HypA is a hydrogenase maturation factor that helps bacteria deliver nickel to hydrogenases. The site considered here spanned its N-terminal helix, a neighboring strand and a loop rich in hydrophobic residues.

The target sequence was: MHEFSLAVNIFDIVLETVQKEKINRVYTINLDVGKLMAVVPESLIFGFEAVSKGTLLENTRLEINEIPVTVRCKKCGTESEIDEFIFMCPKCNGIDLEMLSGQDMQIVSLEVEKNGNYNA

The starting design, a helical minibinder of 89 residues, was: VRKLDLLERLERLNRVYRKIFRAAMRLYRKYLKRGDVSRFLREFEREIRRILREAGLDPDSPELRSFIRDQIRMYERMFRKSLRILRRQ

Predicted complex (target, then binder):
């Protein structure tokens, strides 16, 4: 399952980071997910819940912001949002397109509990 | 609440997706106007497997077999939709 593999990667990266930084609690993982990655958000959340059960990251919320596929046509220069992944310029039907967004996943930020007395 | 910058750790994953996209676009330019879905799919699968191996990943693992299938389905849909539009022009 594609989403489960992504969930494992997110879990490993975040867990390593919070252990290194000595963070006791993560409330939220903010994700930007490109639509070209074809991730079903509910499936990614389910996979993360399964991977994180019994760990420091249990009950951590995934906030998924889906990033649209946007392109620039190399023939006419038009920038457009591509719906349903039709790979043609909507203005001139050119097929030579430059990807501007929608192909990456990013962990944008973690919302974490600060260790108040831990550093004292 | 503080934010942590994890973007560098994801760059390896994003590089794989970026290479897959570039391979798909190269094959689209080669086969879309001819409508040769079968050659597109065969060569695209070969390219995805190559990209995964170059990234140190096993394309025959259960997880990556599923990943390959999902990538092929998505780009096949894009190919077929684009082809339908071209043929209506």
């Amino acid at each position: 399952m594609h989403e489960f593999s992504l969930a494992v990667n997110i879990f490993d990266i975040v867990l390593e980071t919070v252990q290194k930084e000595k963070i006791n609690r993560v409330y939220t993982i903010n994700l930007d997910v490109g639509k070209l990655m074809a991730v079903v958000p509910e499936s990614l959340i389910f996979g993360f819940e399964a991977v994180s059960k019994g760990t420091l990251l249990e009950n951590t919320r995934l906030e998924i912001n889906e990033i649209p596929v946007t392109v620039r046509c190399k023939k006419c220069g038009t920038e457009s949002e591509i719906d349903e992944f039709i790979f043609m310029c909507p203005k001139c039907n050119g097929i030579d397109l430059e990807m501007l967004s929608g192909q990456d996943m990013q962990i944008v930020s973690l919302e974490v509990e600060k260790n108040g007395n831990y550093n004292a | 609440v503080r934010k942590l910058d994890l973007l560098e750790r994801l760059e390896r994953l994003n590089r794989v997706y970026r290479k897959i996209f570039r391979a798909a676009m190269r094959l689209y330019r080669k086969y879309l106007k001819r409508g040769d879905v079968s050659r597109f799919l065969r060569e695209f699968e070969r390219e995805i497997r190559r990209i995964l191996r170059e990234a140190g990943l096993d394309p025959d693992s259960p997880e990556l077999r599923s990943f390959i299938r999902d990538q092929i389905r998505m780009y096949e849909r894009m190919f077929r939709k684009s082809l339908r539009i071209l043929r209506r022009q």

All structures and effects on binding were computed, not measured. Each mutant was built on the best design so far, the current lead, and compared with it. Residues belong to the binder unless marked as the target's.

With R9Q/L10Q, predicted binding dropped. In the first helix, R9 had lain against target I13 and formed a salt bridge with target E16, while L10 had nestled among target I13, Q106 and I107. The mutant could not be placed reliably on HypA, so its contacts were unknown. A polar glutamine plausibly suited the leucine's greasy surroundings poorly, though either replacement could have contributed.

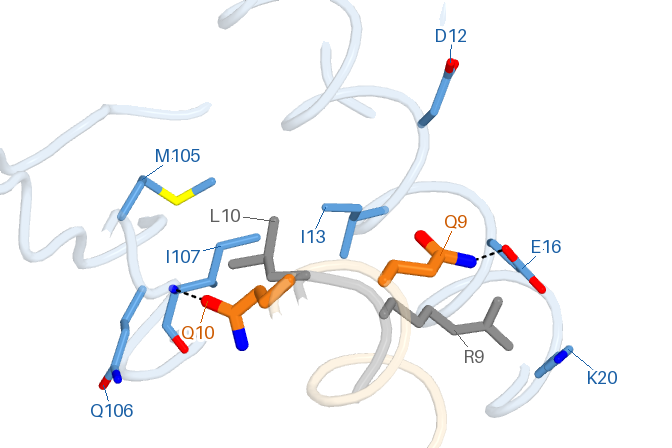
R9Q/L10Q near target I13, E16, Q106 and I107, with old side chains in gray, new ones in orange and target residues in blue. These views use one predicted model apiece and draw its polar contacts as dashes; the discussion ignores those that don't recur across predictions.

For R9E/F21L/K33V, computed affinity was similar to the current lead's. E9 gave up the salt bridge but stayed against target I13. L21 kept the phenylalanine's partners, target L36, F87 and M99, and added target Q103, while position 33 remained outside the interface. Neither the salt bridge nor an aromatic ring at 21 appeared essential.

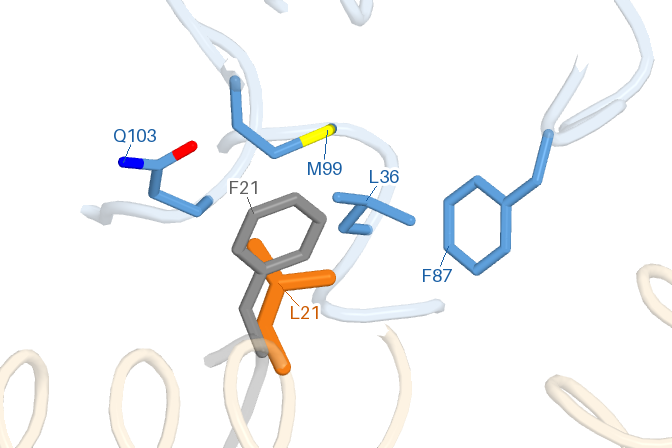
F21L among target L36, F87, M99 and Q103.

E63P/F67L produced essentially unaltered binding in the prediction. Position 63, in the third helix, only grazed the target before and after, and L67 met target H2 as the phenylalanine had. The binder's N-terminal loop gained backbone hydrogen bonds to target L110 and V112, while Y17 lost its hydrogen bond to target H2, so gains and losses may have canceled.

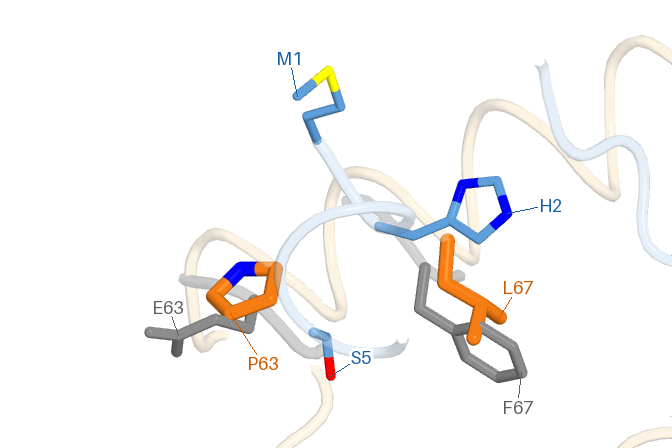
E63P/F67L beside target M1, H2 and S5.

Q71R/S82N sent predicted binding sharply upward. Q71 had made no lasting contact, whereas R71 hydrogen-bonded to the backbone of target L36 and M37. S82 had rested on target M88; N82 instead lay against target I86 and hydrogen-bonded to the backbone of target F85 and F87. Longer polar side chains probably anchored the third helix by reaching exposed main-chain groups. Both replacements were carried forward.

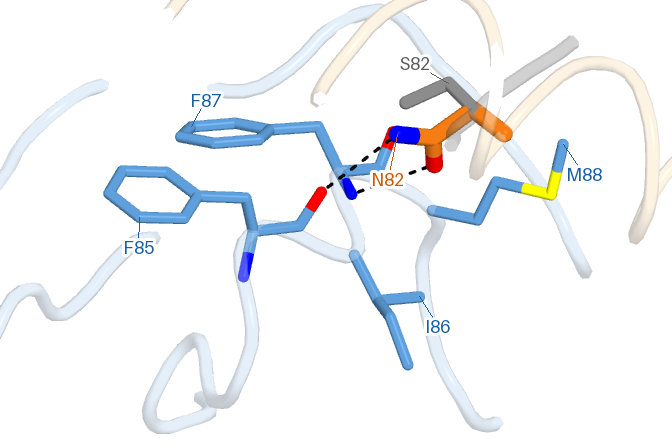
S82N against target F85, I86, F87 and M88.

Against the current lead, L7S/F21I won on modelled affinity. Position 7 had no stable partner in either form. I21 stayed on target L36 and exchanged target F87 and M99 for target Q103, while nearby M25 picked up target M99. A compact, branched side chain may have let the helix settle better, but its effect was not separated from that of S7. Both joined the current lead.

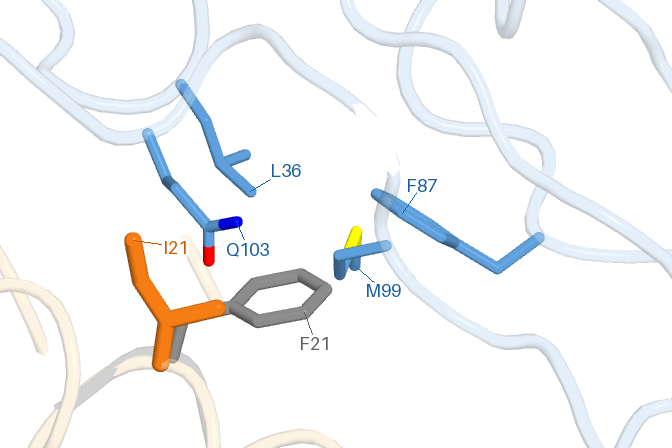
F21I with target L36, F87, M99 and Q103.

R2P/D5L was predicted to bind about as well as the current lead. P2 lost the arginine's faint contact with target E21, and L5 reached target T17 and L110, where the aspartate had engaged nothing. Elsewhere, K81 lost the salt bridge and backbone hydrogen bond that it made with target E84 in the current lead. The added hydrophobic contact brought no net gain, and the pair was set aside.

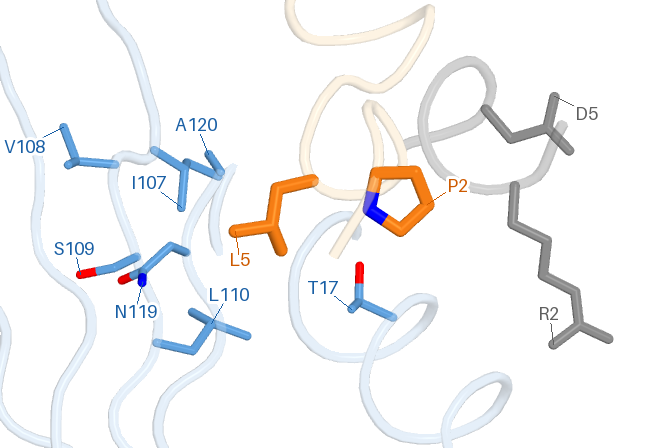
R2P/D5L near target T17, I107 and L110, with the old binder laid onto the new pose.

Given R2P/S66A, computed binding stayed level. Proline again removed a marginal contact with target E21, and neither serine nor alanine at 66 engaged the target steadily. K81 again let go of target E84, suggesting that this exposed pairing was worth little.

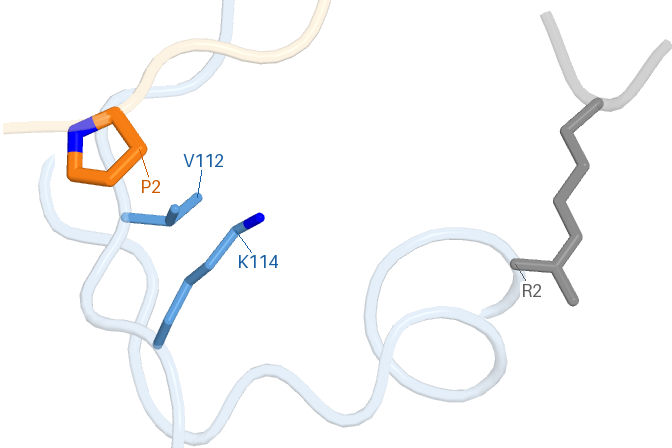
R2P near target V112 and K114, with the old binder superimposed on the new pose.

The expected affinity of I21M/L32W was lower than the current lead's. M21 left target L36 and Q103 for target M99, which M25 no longer touched. W32 met target I95 just as the leucine had, gaining no partner for its bulk. Losing the hold on target L36, shared by phenylalanine, leucine and isoleucine at 21, was a plausible cause, although the tryptophan could not be excluded.

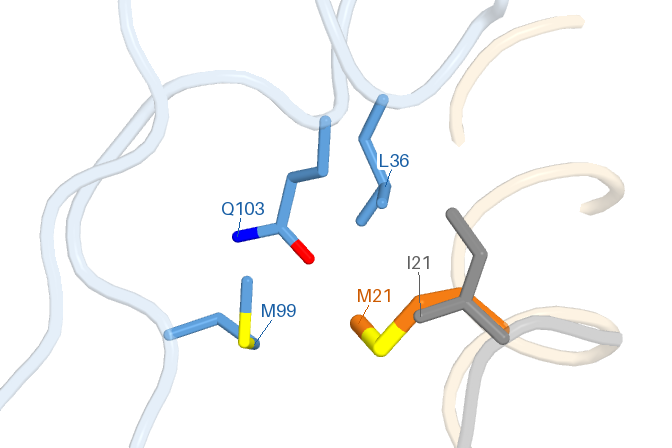
I21M among target L36, M99 and Q103.

L6Y/L10K/Y17M produced far weaker predicted binding. L6 had touched target T17, but Y6 only brushed target E16. K10 abandoned the leucine's contacts with target I13 and I107. Y17 had hydrogen-bonded to target H2 and leaned on target H2 and M37, whereas M17 hardly reached the surface. The blame could not be divided, but this result and the earlier glutamine both suggested that position 10 needed a hydrophobic side chain.

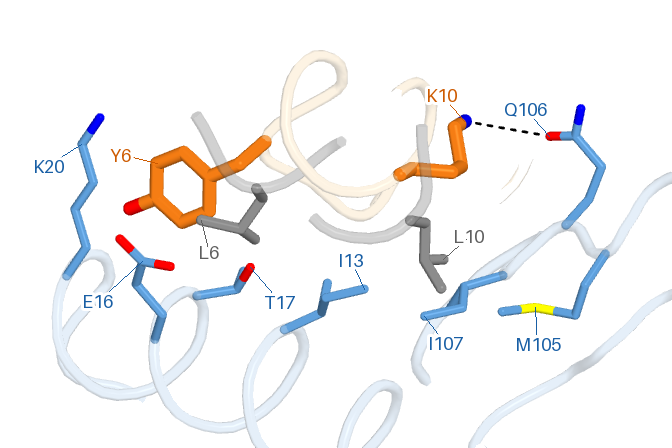
L6Y and L10K near target I13, E16, T17 and I107.

N14K/M25P moved modelled binding steeply downward. K14 kept the hydrogen bond to the backbone of target M105, though it now lay against that residue instead of target D104. P25 still touched target F87 and M99. These modest shifts did not explain so large a loss. Proline lacks the amide hydrogen that a helix needs, so strain in the first helix was a reasonable suspicion, with the lysine possibly adding to it.

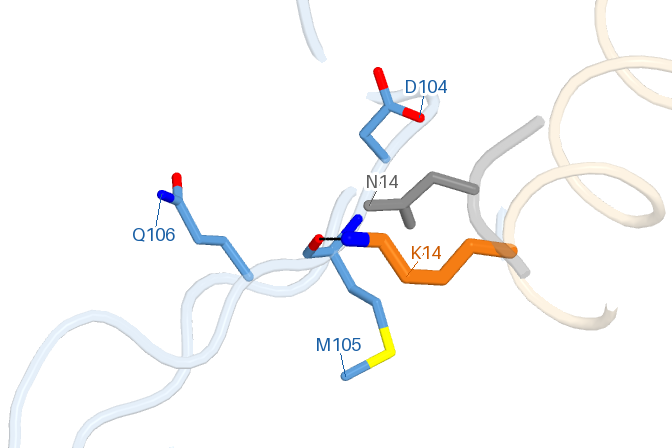
N14K beside target D104, M105 and Q106.

V1N/R2P/M74F tied with the current lead on predicted affinity. N1 found target E111, where valine had had no partner, and P2 skimmed target L110. M74 had touched target F85; the larger F74 also covered target L36, A38 and E84. A broader footprint did not by itself make a better design.

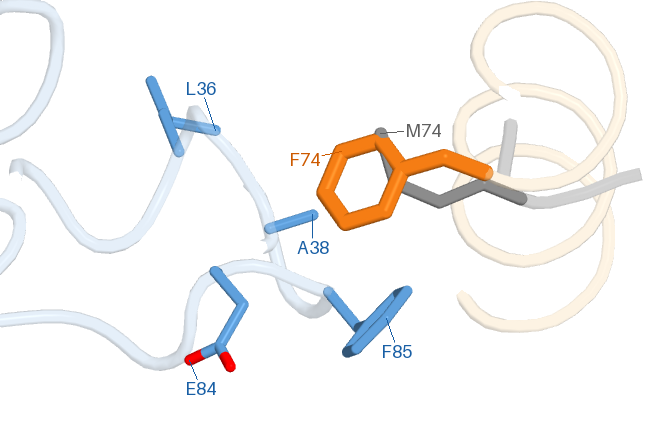
M74F among target L36, A38, E84 and F85.

Relative to the current lead, V1N/R9K was expected to bind much the same. N1 again reached target E111. K9 reproduced both the arginine's contact with target I13 and its salt bridge with target E16, as was natural for another long, positively charged side chain.

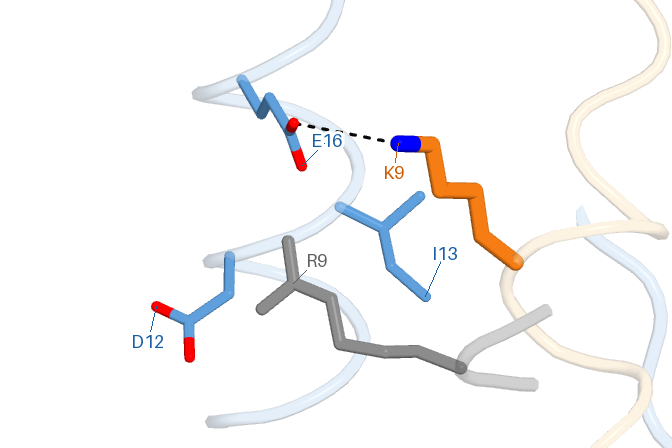
R9K beside target D12, I13 and E16.

With R71Q/M74F, predicted binding held steady. Restoring glutamine at 71 removed the hydrogen bond to the backbone of target M37, while F74 again spread from target F85 onto target L36, A38 and E84. The phenylalanine may have compensated for the lost bond. Since it had brought no gain before, however, the result hinted that N82 had supplied much of the benefit of Q71R/S82N. The current lead retained R71.

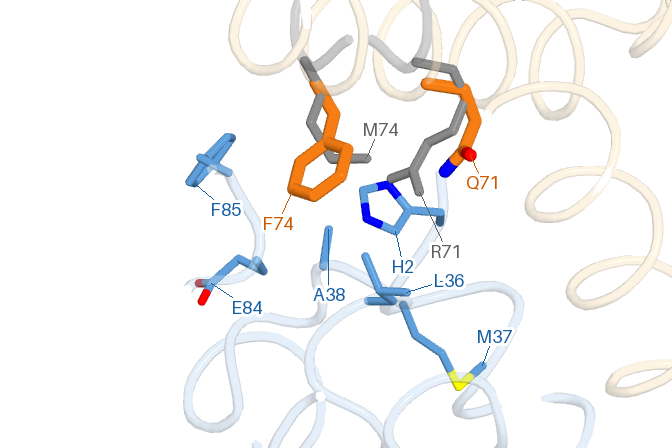
R71Q/M74F near target H2, L36, M37, A38, E84 and F85.

For M74E/Y75H, computed affinity was far lower. E74 lost the methionine's contact with target F85, and H75 lost the tyrosine's light touch on target L36. The disruption extended to the first helix, where Y28 and L32 parted from target I95 and Y28 lost its hydrogen bond to the backbone of target F87. A negative charge near target E84 and F85 was probably unwelcome, and Y75 may have helped hold the binder's helices in place.

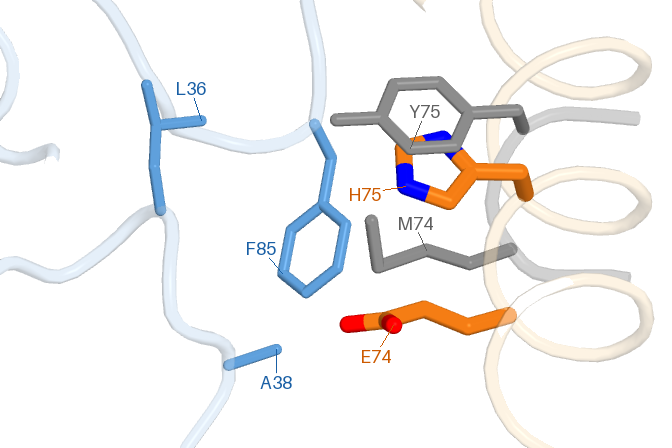
M74E/Y75H near target L36, A38 and F85.

Y17L/M74R left modelled binding about where it was. L17 preserved the contact with target M37 but lost the tyrosine's interactions with target H2. R74 lay along target A38 and F85 and formed a salt bridge with target E84. Unlike glutamate, arginine offered a long aliphatic stem and a complementary charge, which may have explained its acceptance or offset a loss at 17.

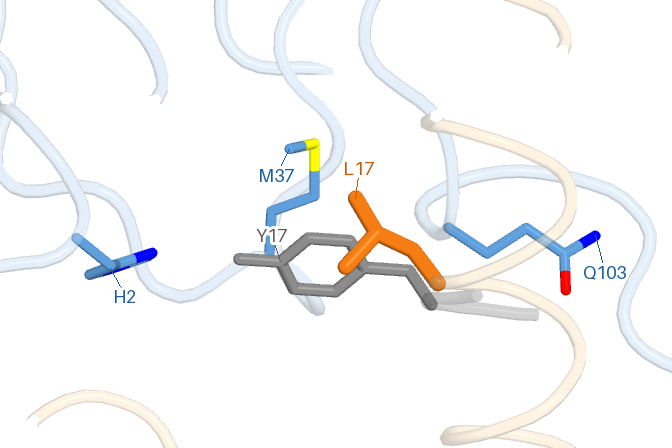
Y17L beside target H2, M37 and Q103.

M74F/M78W shifted predicted binding in neither direction. F74 added target A38 to the existing contact with target F85. W78 kept the methionine's partners, target F85 and F87, and hydrogen-bonded to the backbone of target E84, while K81 released that residue and L86 left target M88. This patch seemed to accommodate large rings without rewarding them.

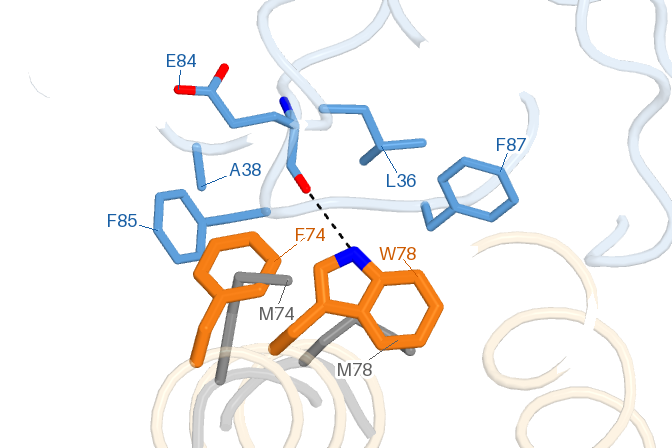
M74F/M78W among target L36, A38, E84, F85 and F87.

R9N/F67L matched the current lead on computed affinity. The shorter N9 lost the salt bridge with target E16 and scarcely reached target I13, while L67 sat more firmly against target H2 than the phenylalanine had. Position 9 had now tolerated glutamate, lysine and asparagine, making L10Q the likelier cause of the loss with R9Q/L10Q.

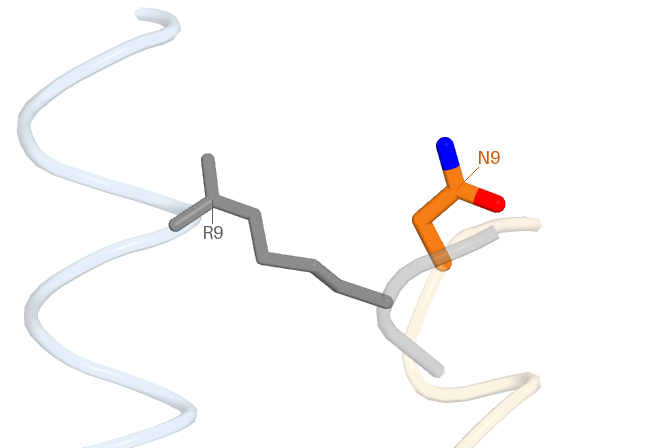
R9N, with the old binder laid onto the new pose and no target residue close enough to be drawn.

R2P/D5L/L13I was predicted to bind better than the current lead. P2 made no lasting contact, but L5, replacing an unengaged aspartate, tucked among target T17, I107, L110 and Y118 and formed a backbone-to-backbone hydrogen bond with target I107. I13 kept the leucine's contact with target L6 and added target N9. Meanwhile, R9 parted from target E16, and L10 from target I13. Because R2P/D5L alone had made no difference to the same lead, L13I was the deciding addition in this combination, perhaps by seating the helix so that the loop could engage more fully. All three replacements were kept.

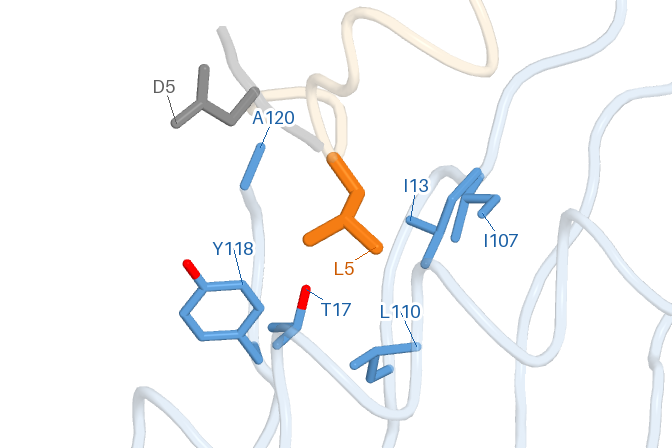
D5L among target I13, T17, I107, L110, Y118 and A120, with the old binder superimposed on the new pose.

The best design overall thus carried R2P/D5L/L7S/L13I/F21I/Q71R/S82N. It had a confidently modelled interface and was predicted to bind far better than the starting design.

Its sequence was: VPKLLLSERLERINRVYRKIIRAAMRLYRKYLKRGDVSRFLREFEREIRRILREAGLDPDSPELRSFIRDRIRMYERMFRKNLRILRRQ

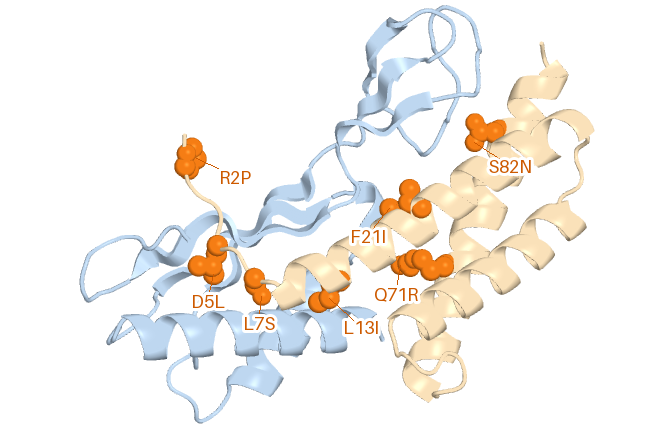
The whole final complex, with the target in pale blue, the binder in pale orange and side chains that differ from the start as orange spheres.

Taken together, the predictions favored a binder that covered HypA's hydrophobic patches and hydrogen-bonded to its exposed backbone. Near the binder's N terminus, that meant leucines at 5 and 10 around target I107, with isoleucine at 13 against target L6 and N9. Further along, N14 bonded to the backbone of target M105, tyrosine or leucine at 17 covered target M37, a branched hydrophobic residue at 21 held target L36, and M25, Y28 and L32 lined the patch formed by target F87, I95 and M99. In the third helix, the predictions favored asparagine at 82 for the backbone of target F85 and F87, accompanied by a less clearly necessary arginine at 71, and side chains with ample nonpolar surface at 74 and 78 over target F85.

Positions 2, 9 and 67 were permissive, and the salt bridges to target E16 and E84 appeared dispensable. The replacements to avoid, each seen only in combination with others, were polar or charged residues at 10, proline within the first helix alongside lysine at 14, methionine at 21 with tryptophan at 32, and an acid at 74 together with loss of the tyrosine at 75.